# A minibinder and a PemK/MazF toxin, side chain by side chain

Our target is a type II toxin-antitoxin system PemK/MazF family toxin from Bacillota.

Target sequence: MQTENKEKVKRGEIYLHDFGNNAGSIQNGVRPVLVVQCDEGNQASMTTVVAALTSVIKKRYLPSHIILGDKFGLKEPSMVMLEQLKTVNQSELVEYIGFVDNEYLLRKVNHGLKKALGLWVDKPQKHKGDIRCLCPACLQAYKKTQNYIVRRLDPLASKREKCDKCDNMGWDYIIYERCTSTGDKEVQADE

Starting binder sequence: GKLTKAEYEQLLADYRELKAEYPQFKIDLAEFKPEAAQQIDNSRANGASEEDYQEEKGYYEYEIDVDKEYIKDMKWALAAMAQTLAENLQ

Structure prediction before any mutation:
């Protein structure tokens, strides 16, 4: 008789998993995996859903590829591939590696899963600021006022897109307002 | 794999672009770090609760860590692209 107090896996945990030598499998061999099934499902089932990790980080940005770094117990820089999902028995997840204890990173995982599965995302997840595609001239306009922090979203992106403000090509940036200690704010026309 | 002429030319263009962008991204991160520190200090100076202050601090620390990982990834990507280009010469 199996005990009913066997510990269940939790979403965000990282385990080592042996994909084996399966025909037709995209992933073979022993690799880290991220548990992505919700905890209600983890508690209710003997199975869970995992996403494969890889240390072979490709140059192209994909919304389903989230860089985890060499943190959370990982021995080398790793990326989770949220389009590479597999249902596994929880009993196969024996070697615990770590846990993604970072709220913003888990939000990126949620967004990447929605993109990988073709689920519509009406709004970006709440982070500071907006994502905008900007050509160099429009980017400089934001930087010139010094009211904004402007960060390149993904420096590994290989394809420019049309600028949100003009017909030129640009990259995606994360843009948010500076918070000043004096309480002073410059009045800006939002163009 | 062996690259077609068009694939080789595209990879070469991508490599050159990333190689030019890599030093700028490093500069951008070096500039972002003190900006982030100032934003964290401003949050406290503007009367943020301890909870809001820690959330603000955590956000910036996470974003800096992400950018540090991008630096490593860009470095790796450049090496991998250079190797593939070299293997497909002639």
């Amino acid at each position: 008789m199996q005990t009913e107090n066997k510990e269940k896996v939790k979403r965000g945990e990282i385990y080592l998993h042996d994909f084996g030598n399966n025909a037709g499998s995209i992933q073979n061999g022993v690799r880290p995996v991220l548990v992505v099934q919700c905890d209600e499902g983890n508690q209710a089932s003997m199975t869970t859903v995992v996403a494969a990790l890889t240390s072979v980080i490709k140059k192209r940005y994909l919304p389903s590829h989230i860089i985890l770094g060499d943190k959370f117990g990982l021995k080398e820089p790793s990326m989770v591939m949220l389009e590479q999902l597999k249902t596994v028995n929880q009993s196969e997840l024996v070697e615990y590696i770590g846990f993604v204890d970072n709220e913003y990173l888990l939000r990126k995982v949620n967004h990447g899963l929605k993109k990988a599965l073709g689920l519509w995302v009406d709004k970006p997840q709440k982070h500071k600021g907006d994502i905008r595609c900007l050509c160099p001239a429009c980017l400089q306009a934001y930087k010139k006022t010094q009211n904004y922090i402007v960060r390149r979203l993904d420096p590994l992106a290989s394809k420019r897109e049309k600028c949100d403000k003009c017909d030129n090509m640009g990259w995606d940036y994360i843009i948010y307002e500076r918070c000043t200690s004096t309480g002073d704010k410059e009045v800006q026309a939002d163009e | 794999g062996k690259l077609t002429k068009a694939e080789y030319e595209q990879l070469l263009a991508d490599y050159r672009e990333l190689k030019a962008e890599y030093p700028q991204f490093k500069i951008d991160l070096a500039e972002f770090k003190p900006e982030a520190a100032q934003q964290i200090d401003n949050s406290r100076a503007n009367g943020a609760s301890e909870e809001d202050y820690q959330e603000e601090k955590g956000y910036y620390e996470y974003e800096i860590d992400v950018d540090k990982e991008y630096i490593k990834d860009m470095k790796w990507a450049l090496a991998a692209m250079a190797q593939t280009l070299a293997e497909n010469l002639q």

The structures and binding effects we discuss are computed estimates, and it would take experiments to confirm them.

## The first helix, around target I149

We begin with F32V, which comes out far behind the starting design in the prediction. F32, in the binder's first helix, rests against target I149 and R151. With valine there, the binder has no reliable placement. Valine is still hydrophobic, so the likely trouble is reach: it cannot cover the surface that a phenyl ring does.

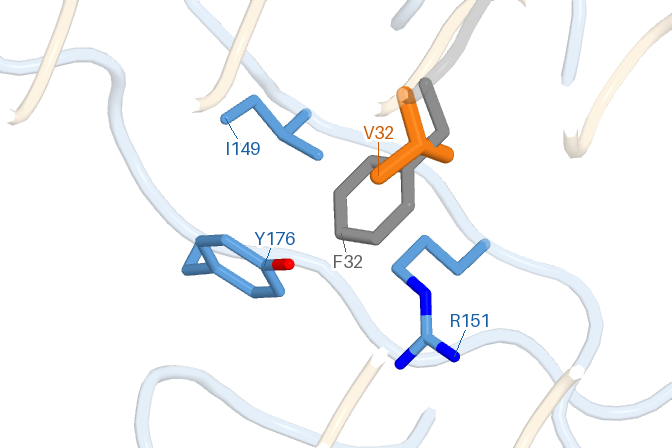
F32V overlaid on the earlier pose near target I149, R151 and Y176, with the old side chain gray, the new one orange and target residues blue. Here and below, any dashes link polar atoms that lie close in one sampled model; the description keeps to bonds found in a majority of the models.

The start remains the current lead, and E35D+M81Q falls far behind it in the prediction. Binder E35 lies against target R178, while M81, in the second helix, only grazes target K59. After the changes, the binding arrangement is uncertain. Aspartate keeps the charge on a shorter arm and glutamine adds polarity, but we cannot separate their effects.

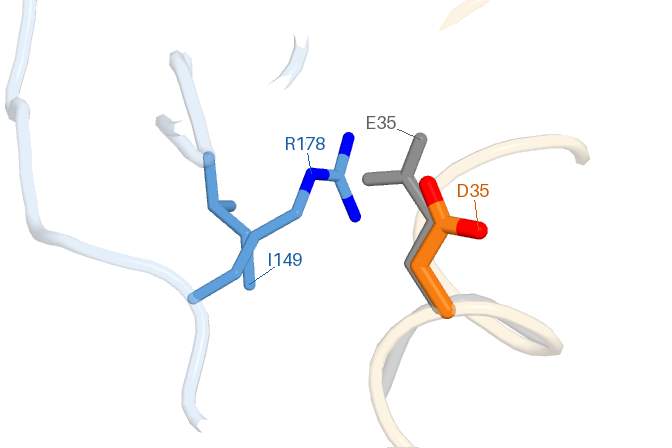
E35D overlaid on the earlier pose, with target I149 and R178.

With E35K+A45G, the prediction puts the design far behind. Lysine brings a positive charge to the spot facing target R178. Binder A45 has no lasting target contact, but glycine tends to loosen a helix. Either change could explain why no convincing complex forms.

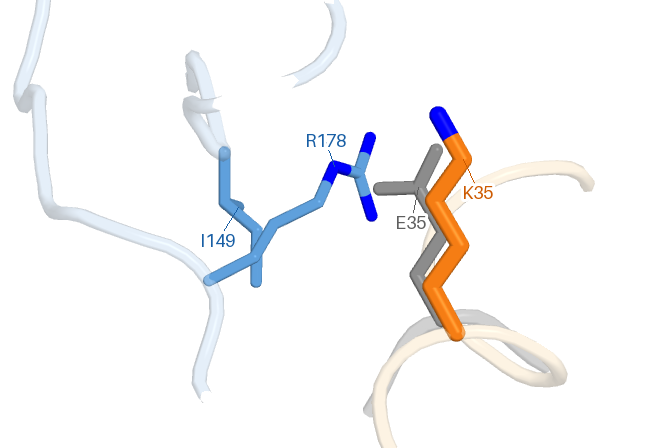
E35K laid onto the earlier pose beside target I149 and R178.

## Charged positions along the helices

E9R on its own comes out far behind in the prediction. This first-helix glutamate has no steady partner on the target, yet the arginine design cannot be placed with confidence. The contacts do not explain this result.

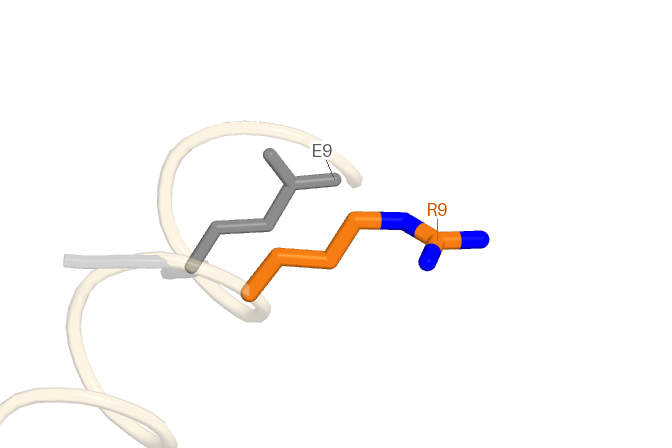
E9R on the earlier pose, with no target residue near enough to draw.

What about E17K? It lands far behind the current lead in the prediction. E17, in the binder's first helix, forms a salt bridge with target R160. Lysine would turn that attraction into repulsion, a plausible reason why the binder no longer finds a dependable position.

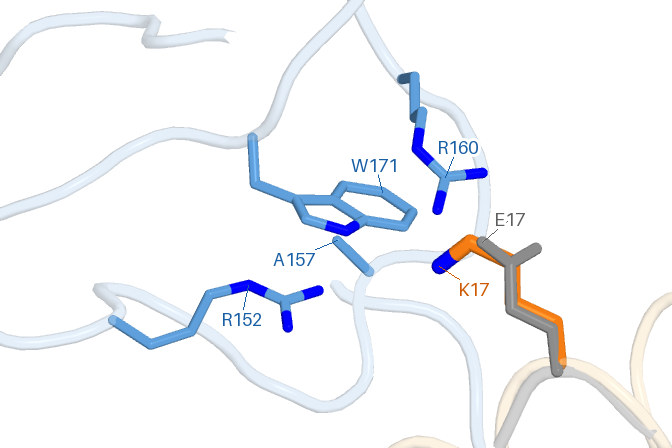
E17K overlaid on the earlier pose, among target R152, A157, R160 and W171.

Next is D67S, and the prediction leaves it far behind. From the second helix, binder D67 makes a salt bridge to target R151. The serine design has no well-defined docking, perhaps because a short, neutral hydroxyl is a poor substitute for a carboxylate facing arginine.

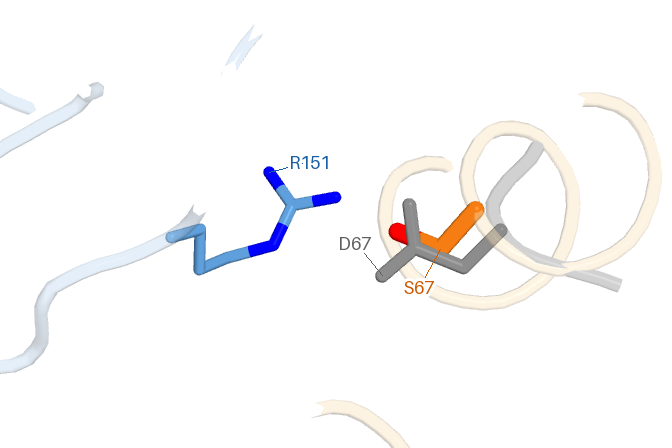
D67S laid onto the earlier pose next to target R151.

## Aromatic positions on the two helices

Y62Q comes out ahead in the prediction. The second-helix tyrosine only brushes target Y104, and the glutamine has no steady target contact. The gains appear further along the helix: binder E69 forms a salt bridge with target K71, and binder W76 settles against target S55 and S78. Removing a bulky, little-used ring may let the helix seat differently. This design becomes the current lead.

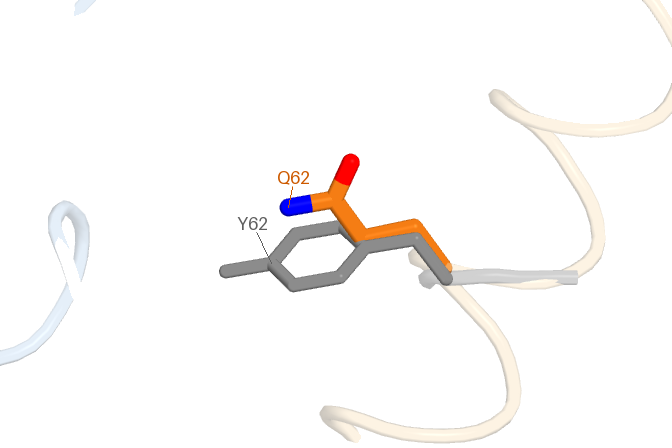
Y62Q with the old binder laid onto the new pose and no target residue close enough to draw.

Adding F25H to that lead gives a design far behind in the prediction. F25, in the binder's first helix, lies against target R152 and P155; with histidine, the placement becomes unreliable. Histidine still offers a ring, but a smaller, more polar one, which probably suits the proline's nonpolar surface less well.

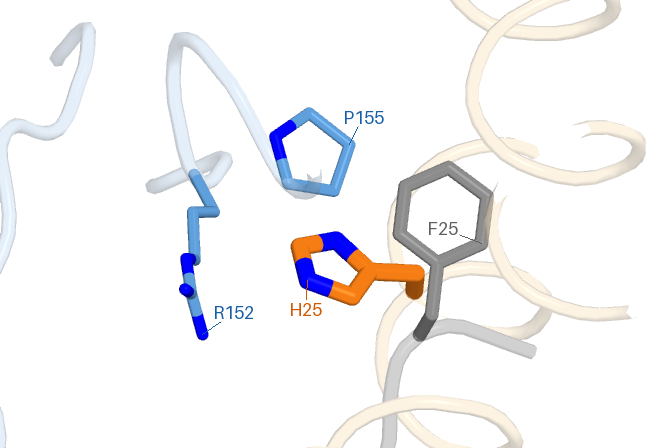
F25H with target R152 and P155.

## Around target R60, R151 and L156

D14I trails the current lead by a wide margin in the prediction. In the lead, D14 of the binder's first helix sits against target R60 and Y61. Isoleucine yields no trustworthy complex, possibly because a branched hydrocarbon cannot complement the arginine as a small acid can.

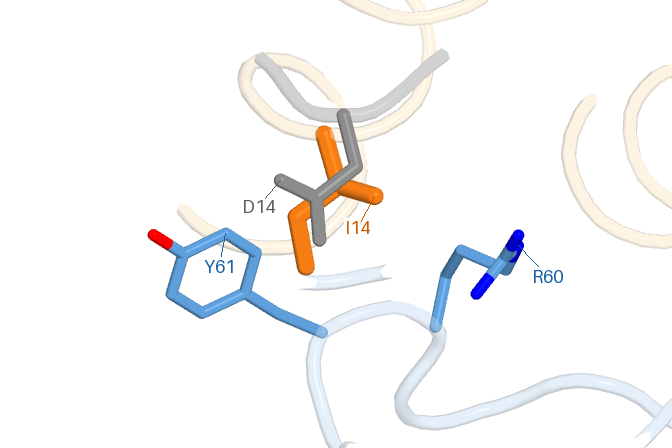
D14I overlaid on the earlier pose, with target R60 and Y61.

For E63H, the prediction is a design far behind. E63, on the binder's second helix, does two jobs: it hydrogen-bonds to target H127 and forms a salt bridge with target R151. Histidine cannot supply the negative charge, which may be why the docking becomes uncertain.

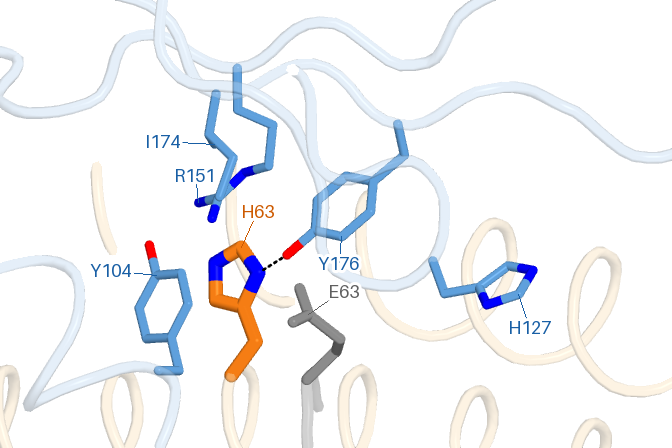
E63H among target Y104, H127, R151, I174 and Y176.

Now take M74V, which comes out far behind in the prediction. Binder M74, in the second helix, covers both P155 and L156 of a target loop, whereas valine reaches only L156. The binder also shifts, and its W76 loses contact with target S55, S78 and M79. Methionine's length and flexibility seem to help hold this end of the interface in place.

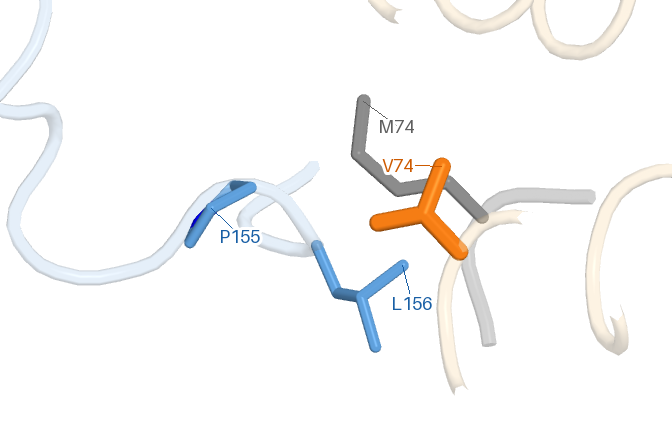
M74V beside target P155 and L156.

D14M ends up far behind the current lead in the prediction. The aspartate's contacts with target R60 and Y61 again give way to an unresolved arrangement. Both a branched and a flexible hydrophobic residue fare poorly here, suggesting that aspartate's charge or compactness matters.

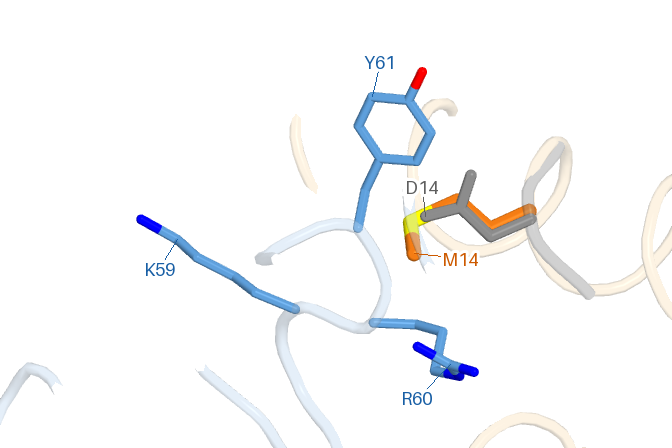
D14M laid onto the earlier pose near target K59, R60 and Y61.

## The surface around target Y176

The prediction places Y60A far behind. In the current lead, this second-helix tyrosine makes only glancing contact with target K128 and Y176, yet the alanine design has no secure placement. Such light contacts hardly explain the loss; the ring might support the binder's own fold.

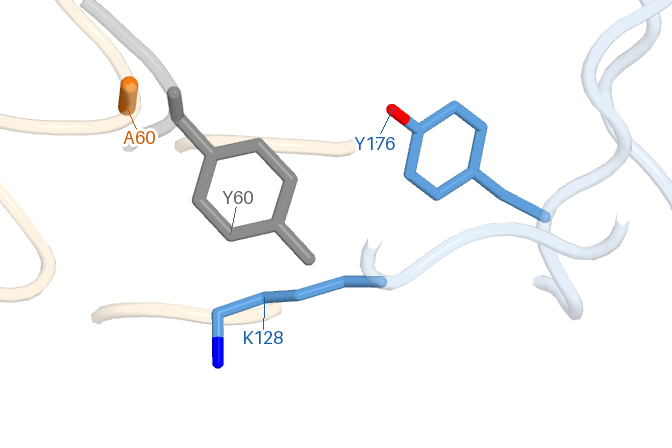
Y60A overlaid on the earlier pose, with target K128 and Y176.

With E35F, the design moves ahead in the prediction. The first-helix glutamate lies against target I149, R178 and C179 and hydrogen-bonds to the C179 backbone. Phenylalanine instead meets target I149 and Y176, strand residues whose hydrophobic surfaces plausibly suit a ring.

Elsewhere, binder D28 and E55 gain salt bridges to target K143 and K128, respectively, and binder E63 adds a backbone hydrogen bond with target R151. Binder Q38 and Q39 leave target C179, and binder E69 loses its bridge to target K71. The current lead now carries E35F+Y62Q.

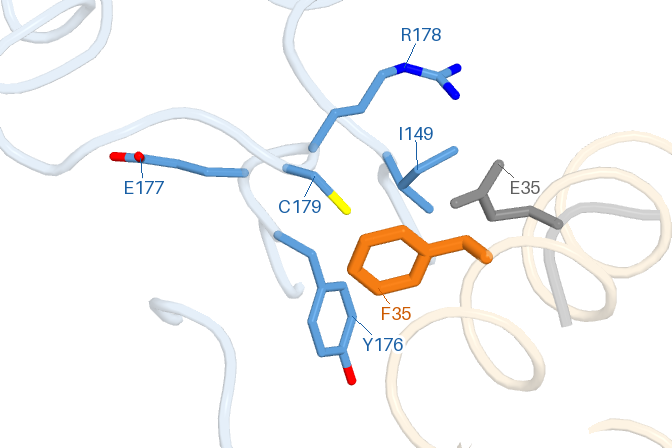
E35F with target I149, Y176, E177, R178 and C179.

## The later turns of the second helix

E69V+D73L comes out far ahead in the prediction. Beforehand, binder E69 touches target Y104, and binder D73 forms a salt bridge with target K108. Afterward, the binder sits differently: its V69 meets target I67 and P77, and its L73 nestles against target I57, P77 and L156. Trading two acids for nonpolar side chains appears to let the helix cover a hydrophobic patch, though we cannot credit either change alone.

In the shift, binder E55 gives up target K128 for a salt bridge with R107, a hydrogen bond to Q125 and contact with Y104. Binder L3 leaves target K58, and binder V66 leaves target Y104. Both changes join the current lead.

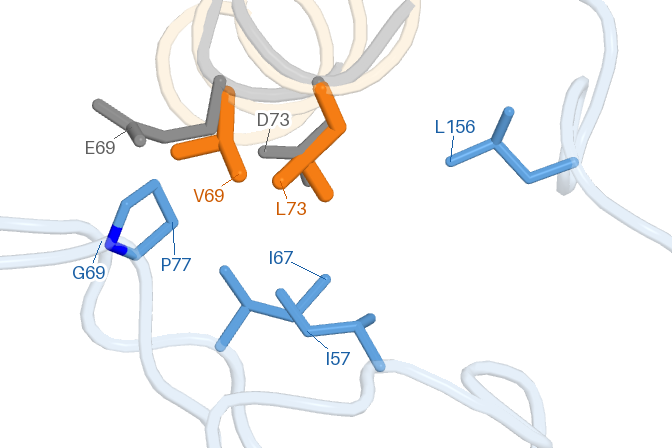
E69V+D73L with the old binder laid onto the new pose, showing target I57, I67, G69, P77 and L156.

## Beside target K123 and I149

E51D runs about level with the current lead in the prediction. The second-helix glutamate just skims target K123, and the shorter aspartate has no regular partner. Binder V69 also loses its contact with target P77. Position 51 seems peripheral, and we keep E51.

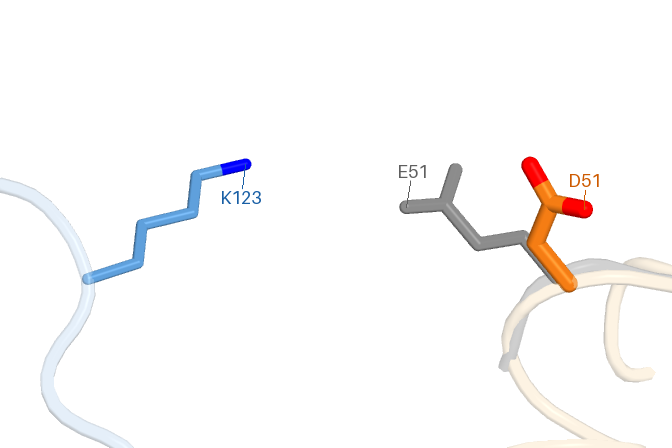
E51D near target K123.

When we try E31D, the prediction is roughly a tie. E31, in the binder's first helix, leans on target I149 and forms a salt bridge with target R178; aspartate only grazes I149. Binder E55 loses its hydrogen bond to target Q125, while binder F35 gains contact with target R178, which may compensate. The current lead stays as it is.

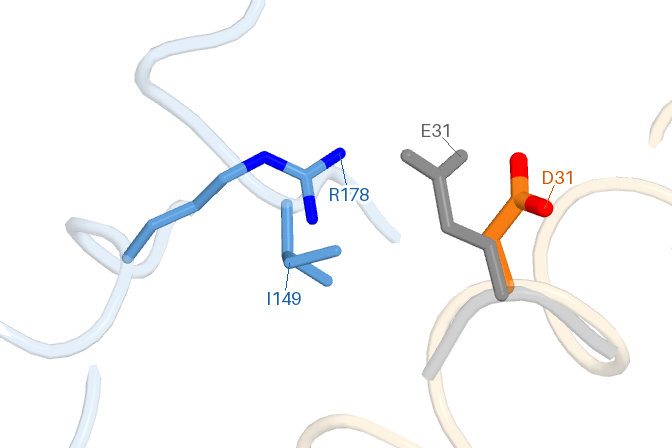
E31D with target I149 and R178.

F32D drops far behind in the prediction. In the current lead, this first-helix ring spans target I149, R151 and Y176, and with aspartate no reliable complex emerges. An acid near arginine might sound attractive, but together with the valine result, this suggests the site needs a broad nonpolar face.

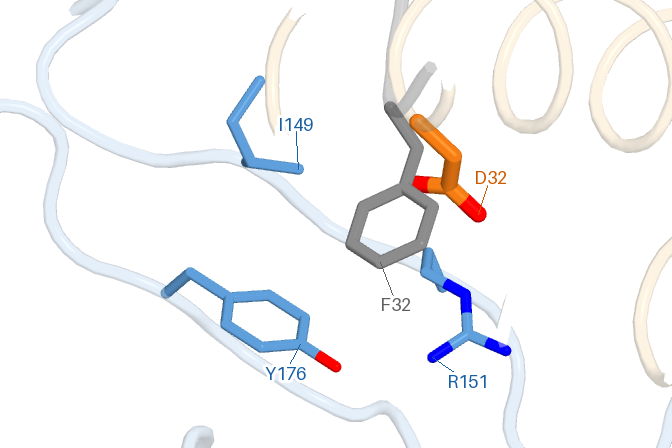
F32D overlaid on the earlier pose, with target I149, R151 and Y176.

## The whole interface

The best design overall carries E35F+Y62Q+E69V+D73L. It comes out far ahead of the start in the prediction, with a confidently modelled interface.

Final binder sequence: GKLTKAEYEQLLADYRELKAEYPQFKIDLAEFKPFAAQQIDNSRANGASEEDYQEEKGYYEQEIDVDKVYIKLMKWALAAMAQTLAENLQ

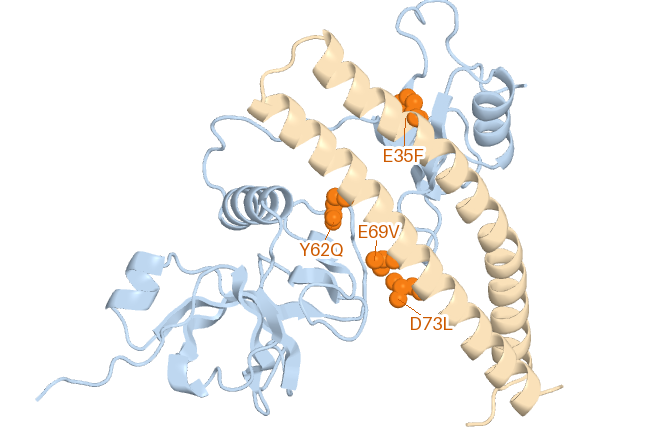
The final complex, with the target pale blue, the binder pale orange and side chains that differ from the start as orange spheres.

So what does this target want? The predictions favor phenylalanines along the binder's first helix: F25 against target R152 and P155, and F32 and F35 over target I149 and Y176. On the second helix, they favor the long M74 against target P155 and L156, and the nonpolar pair V69 and L73 around target P77. At binder position 62 they prefer glutamine to tyrosine; in the final complex it hydrogen-bonds to the backbone of target I67.

They also favor acids facing the target's arginines: binder E17 at R160, binder E63 and D67 at R151, and binder D14, which lies by R60 in an earlier pose. Shorter acids are tolerated at binder positions 31 and 51.

To preserve predicted binding, avoid reversing or removing the charges at binder positions 14, 17, 63 and 67, and avoid smaller or more polar replacements for the hydrophobic anchors. Keep binder E9 and Y60 as well, since even a residue with little target contact can be costly to change.